Mutating a nanobody against a Vibrionaceae helix-turn-helix protein

The site on this helix-turn-helix domain-containing protein from Vibrionaceae poses a mixed chemical problem. Charged helical side chains lie beside loop backbone and aromatic rings, so a binder must cover nonpolar surface while finding partners for the polar groups it shields from water. All structures and binding outcomes here are computed predictions, not experimental findings.

Target sequence: MIRPQNPKLAKISIVTLKQASDLIGLSTKTLREKANEGIYPSTVMSKINGTWMVDTEEWNRWHRAKM

Starting nanobody (VHH): QVQLQESGGGLVQAGGSLRLSCAASGITIKTYALAWYRQTPGKQRERIAIIGRKGSTDYVDSVKGRFTISRDDAKNTMYLQMNSLIPEDTAVYYCNLGNGRSDSRTEFWGRGTQVTVSS

In silico complex, binder last:
Amino acid sequence: MIRPQNPKLAKISIVTLKQASDLIGLSTKTLREKANEGIYPSTVMSKINGTWMVDTEEWNRWHRAKM
Amino acid sequence: QVQLQESGGGLVQAGGSLRLSCAASGITIKTYALAWYRQTPGKQRERIAIIGRKGSTDYVDSVKGRFTISRDDAKNTMYLQMNSLIPEDTAVYYCNLGNGRSDSRTEFWGRGTQVTVSS
Repeated sequence: MIRPQNPKLAKISIVTLKQASDLIGLSTKTLREKANEGIYPSTVMSKINGTWMVDTEEWNRWHRAKM
Repeated sequence: QVQLQESGGGLVQAGGSLRLSCAASGITIKTYALAWYRQTPGKQRERIAIIGRKGSTDYVDSVKGRFTISRDDAKNTMYLQMNSLIPEDTAVYYCNLGNGRSDSRTEFWGRGTQVTVSS
């Protein structure tokens, strides 16, 4: 569980694969493979300037969401 | 033009198995992530399984270990093998292509197939 030390920083949700790996518990290889296969929508994972990025708020929303 | 046709639903006793199929026409599934959803009356439609273009999968906890999603791109068809069924699995099951992967957010849905699990 991430506990914010600075309330302003607790609103930052877009992270790198390495940071997402540490938070989510999946390897960077696994995250990259799943993203490249189209499992996650672009609102959850997308390439920004050639680098995979993860929106952790959207990750949680997508994994908890029911339609 | 695009059609997704689910089949394989029906009535089954608790502990039983069913295999659902989703055959696509008017579109080639090879380039899409594919998913199964289910819906019970009065509840929101729930994504239960997804399979990526190269076969990686993800499942919700309630079906993990019991259900297996698969794809056969040569037959333009995806499947859901459902084992150890329980009454809580009773729902209309829908197949889905596109899960938000394109810049156009193109999605296609089947009409659904009823699965009923009796105790």

Residues are numbered sequentially along each chain, not by an antibody scheme. At the start, the binder's CDR2 hydrogen-bonds to target Lys34, Asn36 and Glu37, while its framework meets target Trp62 and Met67.

Trial 1. Against the starting design, p.Ser56Asn likely loses on predicted binding. Binder Ser56, in CDR2, hydrogen-bonds to target Glu37 through both backbone and hydroxyl. The variant has no reliable pose, but a longer amide plausibly cannot reproduce that close pairing with the carboxylate.

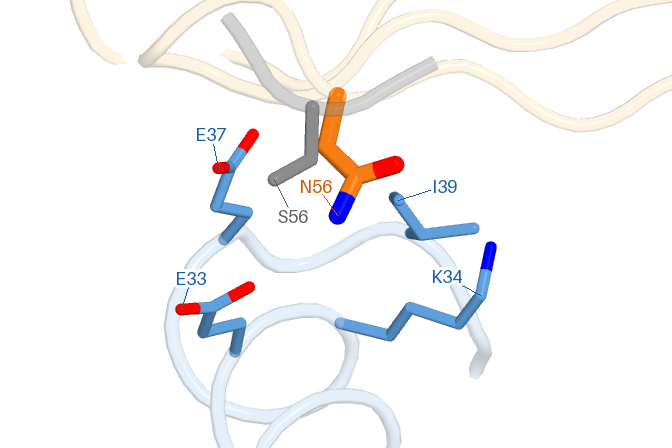
Close-up of p.Ser56Asn, with the old side chain gray, the new one orange, and target Glu33, Lys34, Glu37 and Ile39 blue. Here and below, any dashes link polar atoms that lie close in one sampled model; the text follows the consensus of the predictions, so the two can differ.

Trial 2. The mutation p.Arg53His, placed in the starting design, leaves predicted binding about where it was. In CDR2, Arg53 hydrogen-bonds to the backbone of target Asn36 and Glu37, whereas histidine keeps only the packing against Glu37. The binder shifts, losing contacts with target Gly38, Lys66 and Met67, while its Ser56 settles against Glu37 and its Asp58 against Tyr40 and Trp62. These changes may offset each other, and Arg53 stays.

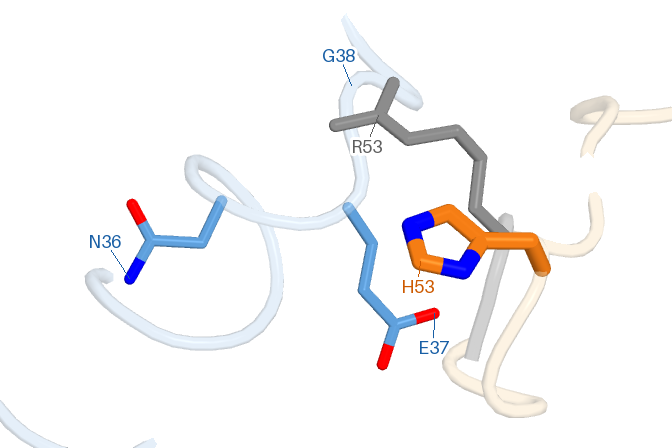
Close-up of p.Arg53His with target Asn36, Glu37 and Gly38.

Trial 3. The p.Lys54Ser variant is predicted to bind less tightly than the starting design. Binder Lys54, also in CDR2, lies against target Glu37 and hydrogen-bonds to it through the backbone. The variant cannot be placed with certainty, but the loss may reflect removing a long, positive side chain from beside an acid.

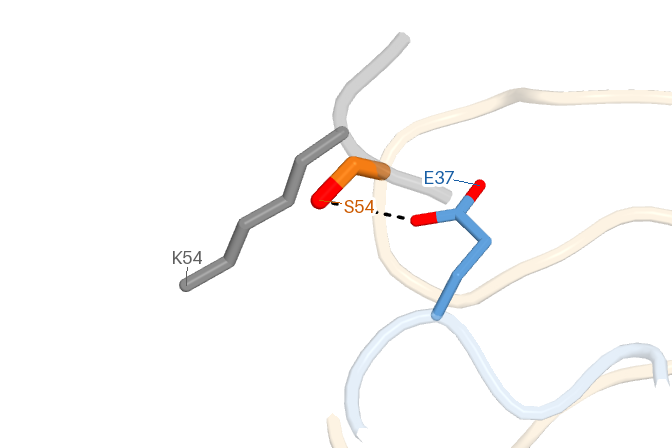
Close-up of p.Lys54Ser with target Glu37.

Trial 4. Against the starting design, p.Gly52Leu likely loses heavily on computed binding. Gly52 of CDR2 only grazes target Glu37 and Ile39, and no dependable complex emerges with leucine. There may be no room for a branched side chain without displacing the neighboring hydrogen bonds.

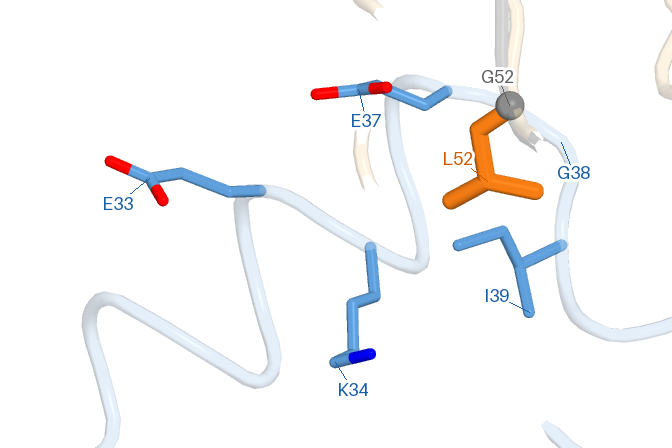
The p.Gly52Leu variant laid onto the earlier pose, with target Glu37, Gly38 and Ile39.

Trial 5. Placing p.Arg101Trp in the starting design shifts predicted binding unfavorably. Binder Arg101, in CDR3, makes only glancing contact with target Tyr40, and the variant's placement is unresolved. A rigid indole may be hard to accommodate, though the contacts do not establish this.

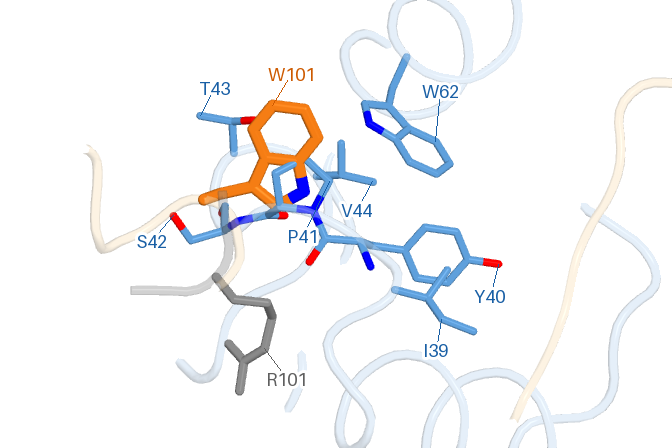
The p.Arg101Trp variant laid onto the earlier pose, with target Ile39 through Val44 and Trp62.

Trial 6. The p.Gly55Asn variant is expected to bind about as tightly as the starting design. Both residues hydrogen-bond to target Glu37 through the CDR2 backbone, which suggests that the side chain matters little. The mutation is not kept.

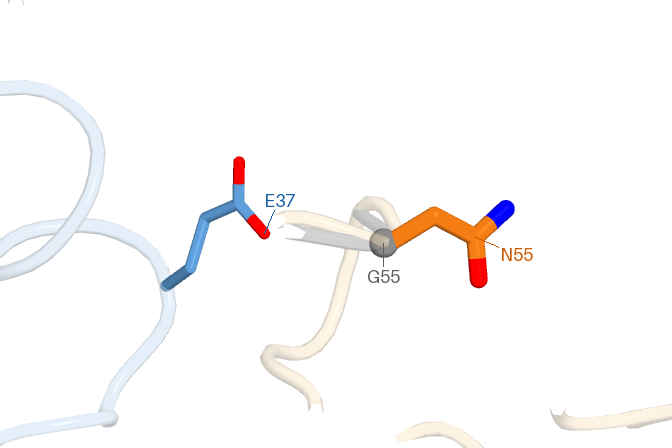
Close-up of p.Gly55Asn with target Glu37.

Trial 7. Against the starting design, p.Asp58Lys likely loses on modelled binding. Asp58 of CDR2 sits at the edge of contact with target Lys34, Tyr40 and His63. Lysine gives no trustworthy pose, and reversing the charge may introduce repulsion from Lys34.

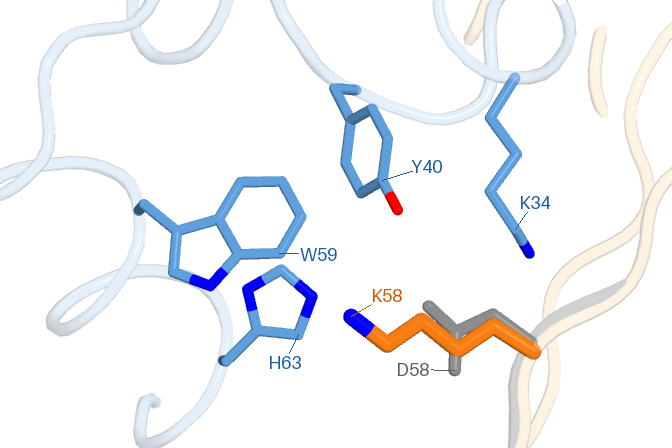
The p.Asp58Lys variant laid onto the earlier pose, with target Lys34, Tyr40, Trp59 and His63.

Trial 8. Placed in the starting design, p.Ala33Leu produces a large favorable shift in predicted binding. Ala33 of CDR1 rests on target Gly38, while leucine lightly brushes Glu37, Gly38 and Ile39. The binder repositions so that its Ser56 packs against target Glu37 and its Asp58 against Tyr40 and Trp62, and some framework contacts with target Lys66 and Met67 disappear. A similar shift brings no gain in trial 2, so it is an incomplete explanation. Leucine's nonpolar reach toward Ile39 may contribute. This variant becomes the best design so far.

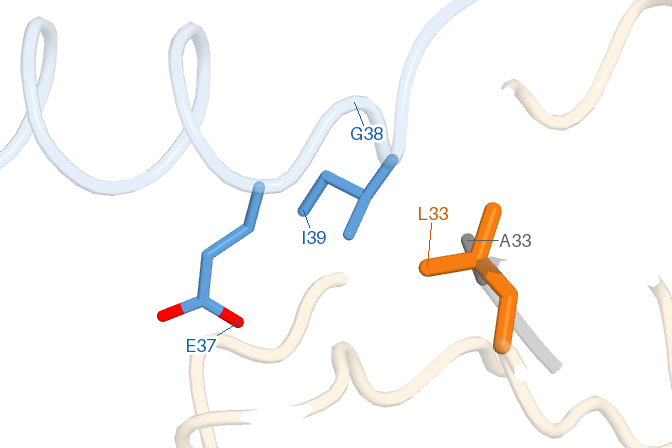
Close-up of p.Ala33Leu with target Glu37, Gly38 and Ile39.

Trial 9. The p.Asp58Pro variant is predicted to bind far less tightly than the best design so far. Binder Asp58 now hydrogen-bonds to target Tyr40 and His63 and packs against both, as well as Trp62. Proline lacks the carboxylate and constrains the backbone, either of which could explain why no settled pose appears.

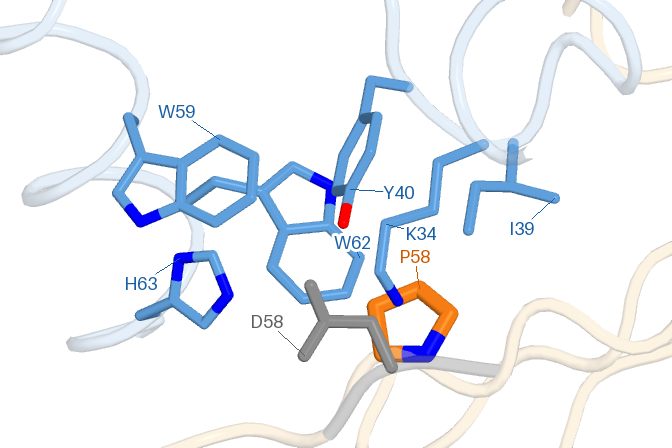
The p.Asp58Pro variant laid onto the earlier pose, with target Tyr40, Trp62 and His63.

Trial 10. Against the best design so far, p.Arg101Ser likely ties on predicted binding. Neither residue holds a lasting target contact at this CDR3 position, although binder Leu33 gains packing against target Gly38. The arginine appears dispensable here, but without an improvement it stays.

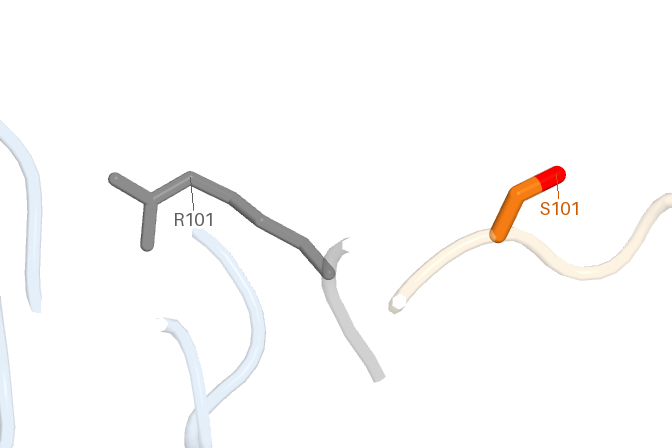
Close-up of p.Arg101Ser, with the old binder laid onto the new pose and no target residue near enough to draw.

Trial 11. Placing p.Asp58Tyr in the best design so far sharply weakens predicted binding. The variant has no reliable placement. Tyrosine can hydrogen-bond, but its bulky neutral ring probably cannot stand in for a compact carboxylate beside target Tyr40, Trp62 and His63.

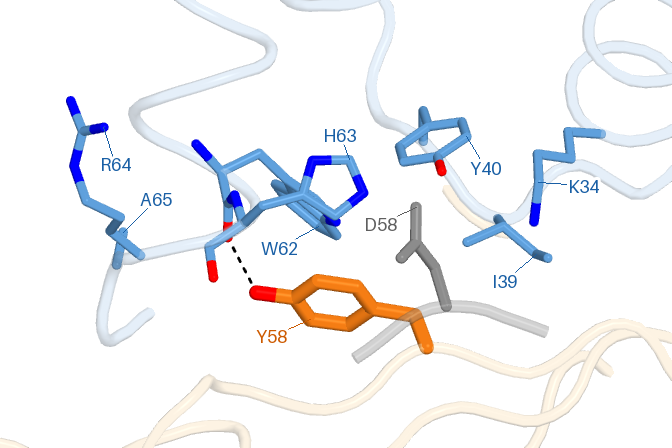
Close-up of p.Asp58Tyr with target residues including Lys34, Tyr40, Trp62 and His63.

Trial 12. The p.Leu33Pro variant is computed to bind far less tightly than the best design so far. Binder Leu33 skims target Glu37, Gly38 and Ile39, while proline leaves the complex ill defined. Its ring may both shorten the reach to the target loop and distort CDR1.

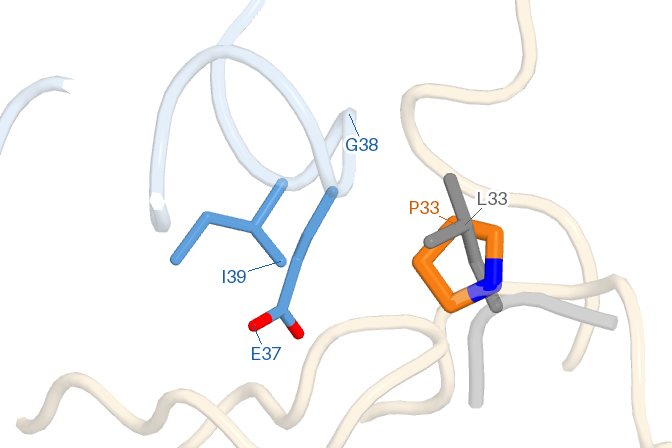
Close-up of p.Leu33Pro with target Glu37, Gly38 and Ile39.

Trial 13. Against the best design so far, p.Gly55Tyr likely ties on modelled binding. Binder Gly55 is now only marginally in contact with target Glu37, and tyrosine makes a backbone hydrogen bond to it. As with asparagine, the side chain adds no contact of its own. Glycine stays.

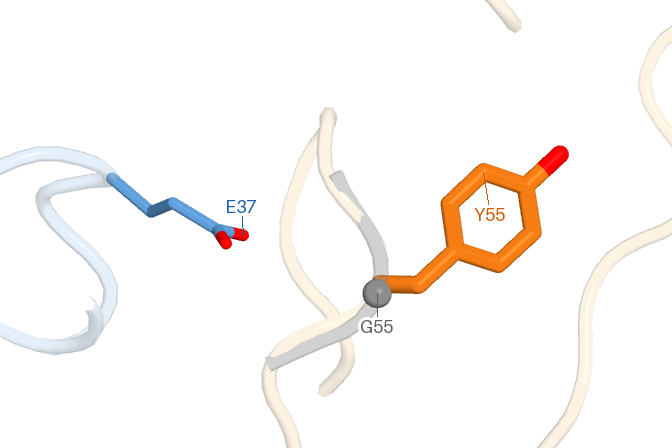
Close-up of p.Gly55Tyr with target Glu37.

Trial 14. The mutation p.Thr57Trp, placed in the best design so far, shifts predicted binding favorably. Threonine and tryptophan make the same hydrogen bond from the CDR2 backbone to target Lys34, so the contacts do not explain the gain. Trp57 is carried forward alongside Leu33.

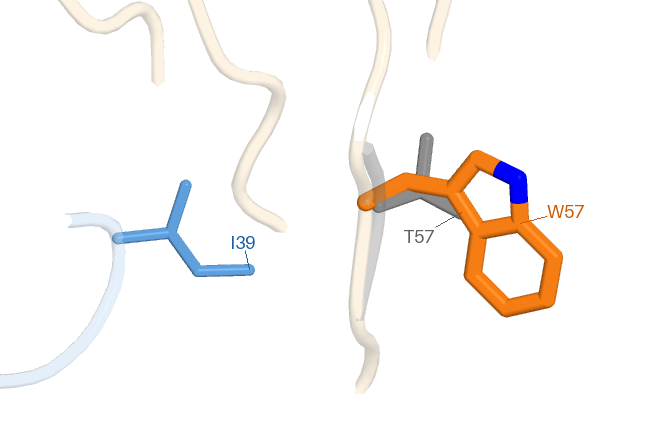
Close-up of p.Thr57Trp with target Ile39.

Trial 15. The p.Asp58His variant is expected to bind far less tightly than the best design so far. Aspartate's hydrogen bonds to target Tyr40 and His63 give way to an uncertain pose. Histidine is polar but larger and mostly neutral, which again suggests that this spot favors a short, negative acceptor.

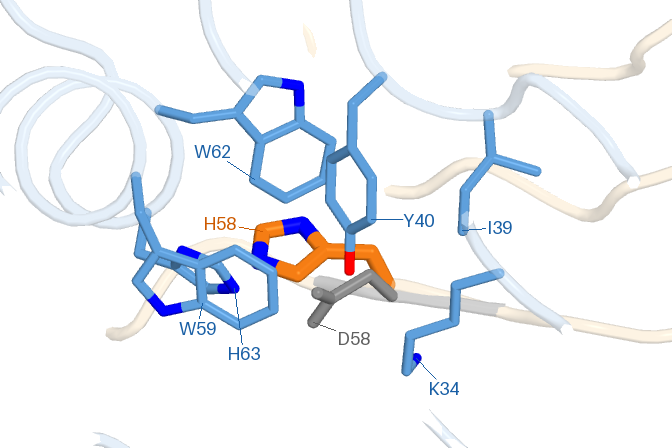
The p.Asp58His variant laid onto the earlier pose, with target Tyr40, Trp62 and His63.

Trial 16. Against the best design so far, p.Leu33Phe likely loses by a wide margin on predicted binding. Binder Leu33 now packs against target Gly38 and Ile39, and phenylalanine extends that packing to Glu37. However, binder Arg53 loses its backbone hydrogen bond to target Glu37, and binder Ser102 loses its bonds to the backbone of Gly38 and Ile39. The larger ring may hold these partners apart, and leucine stays.

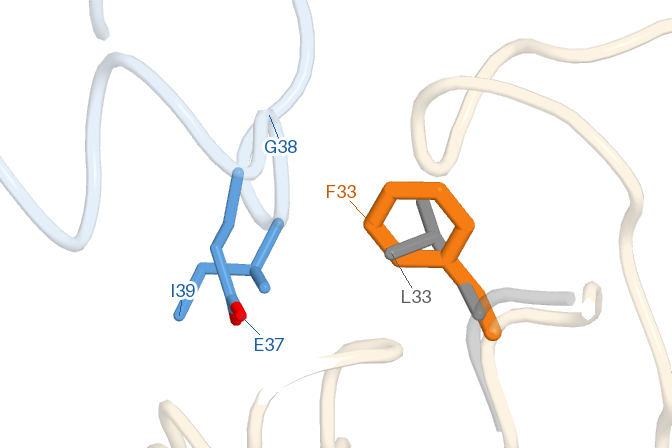
Close-up of p.Leu33Phe with target Glu37, Gly38 and Ile39.

The best design overall carries p.Ala33Leu and p.Thr57Trp. It has a well-defined modelled interface and is predicted to bind far better than the start.

Final sequence: QVQLQESGGGLVQAGGSLRLSCAASGITIKTYLLAWYRQTPGKQRERIAIIGRKGSWDYVDSVKGRFTISRDDAKNTMYLQMNSLIPEDTAVYYCNLGNGRSDSRTEFWGRGTQVTVSS

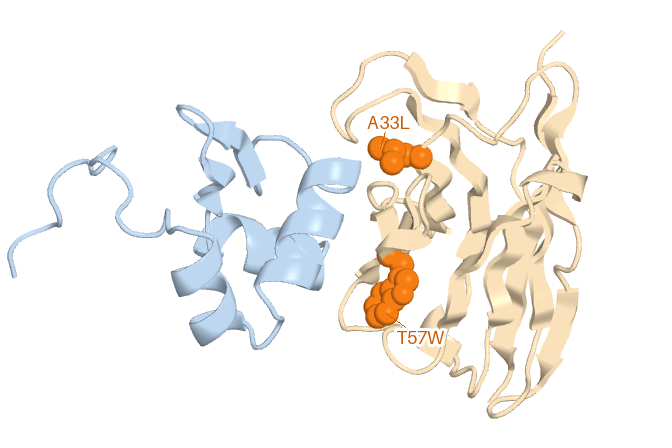
The whole final complex, with the target pale blue, the binder pale orange, and the side chains from p.Ala33Leu and p.Thr57Trp as orange spheres.

For this target, the predictions favor a CDR2 that surrounds target Glu37 with hydrogen bonds from binder positions 53 to 56, keeping Lys54 and Ser56, and that presents Asp58 to target Tyr40, Trp62 and His63. They favor tryptophan at binder position 57, for unclear reasons, and a medium aliphatic side chain, leucine, at position 33 over target Gly38 and Ile39. In the final model, binder Arg47 and Ile50 also meet target Trp62, and binder Ser102 and Asp103 hydrogen-bond along the target's Gly38 to Ser42 loop, though no trial tests these positions.

The binder tolerates histidine at 53, asparagine or tyrosine at 55 and serine at 101, without predicted gain. The predictions argue against leucine at 52, tryptophan at 101, proline or phenylalanine at 33, serine at 54, asparagine at 56, and every replacement tried for Asp58.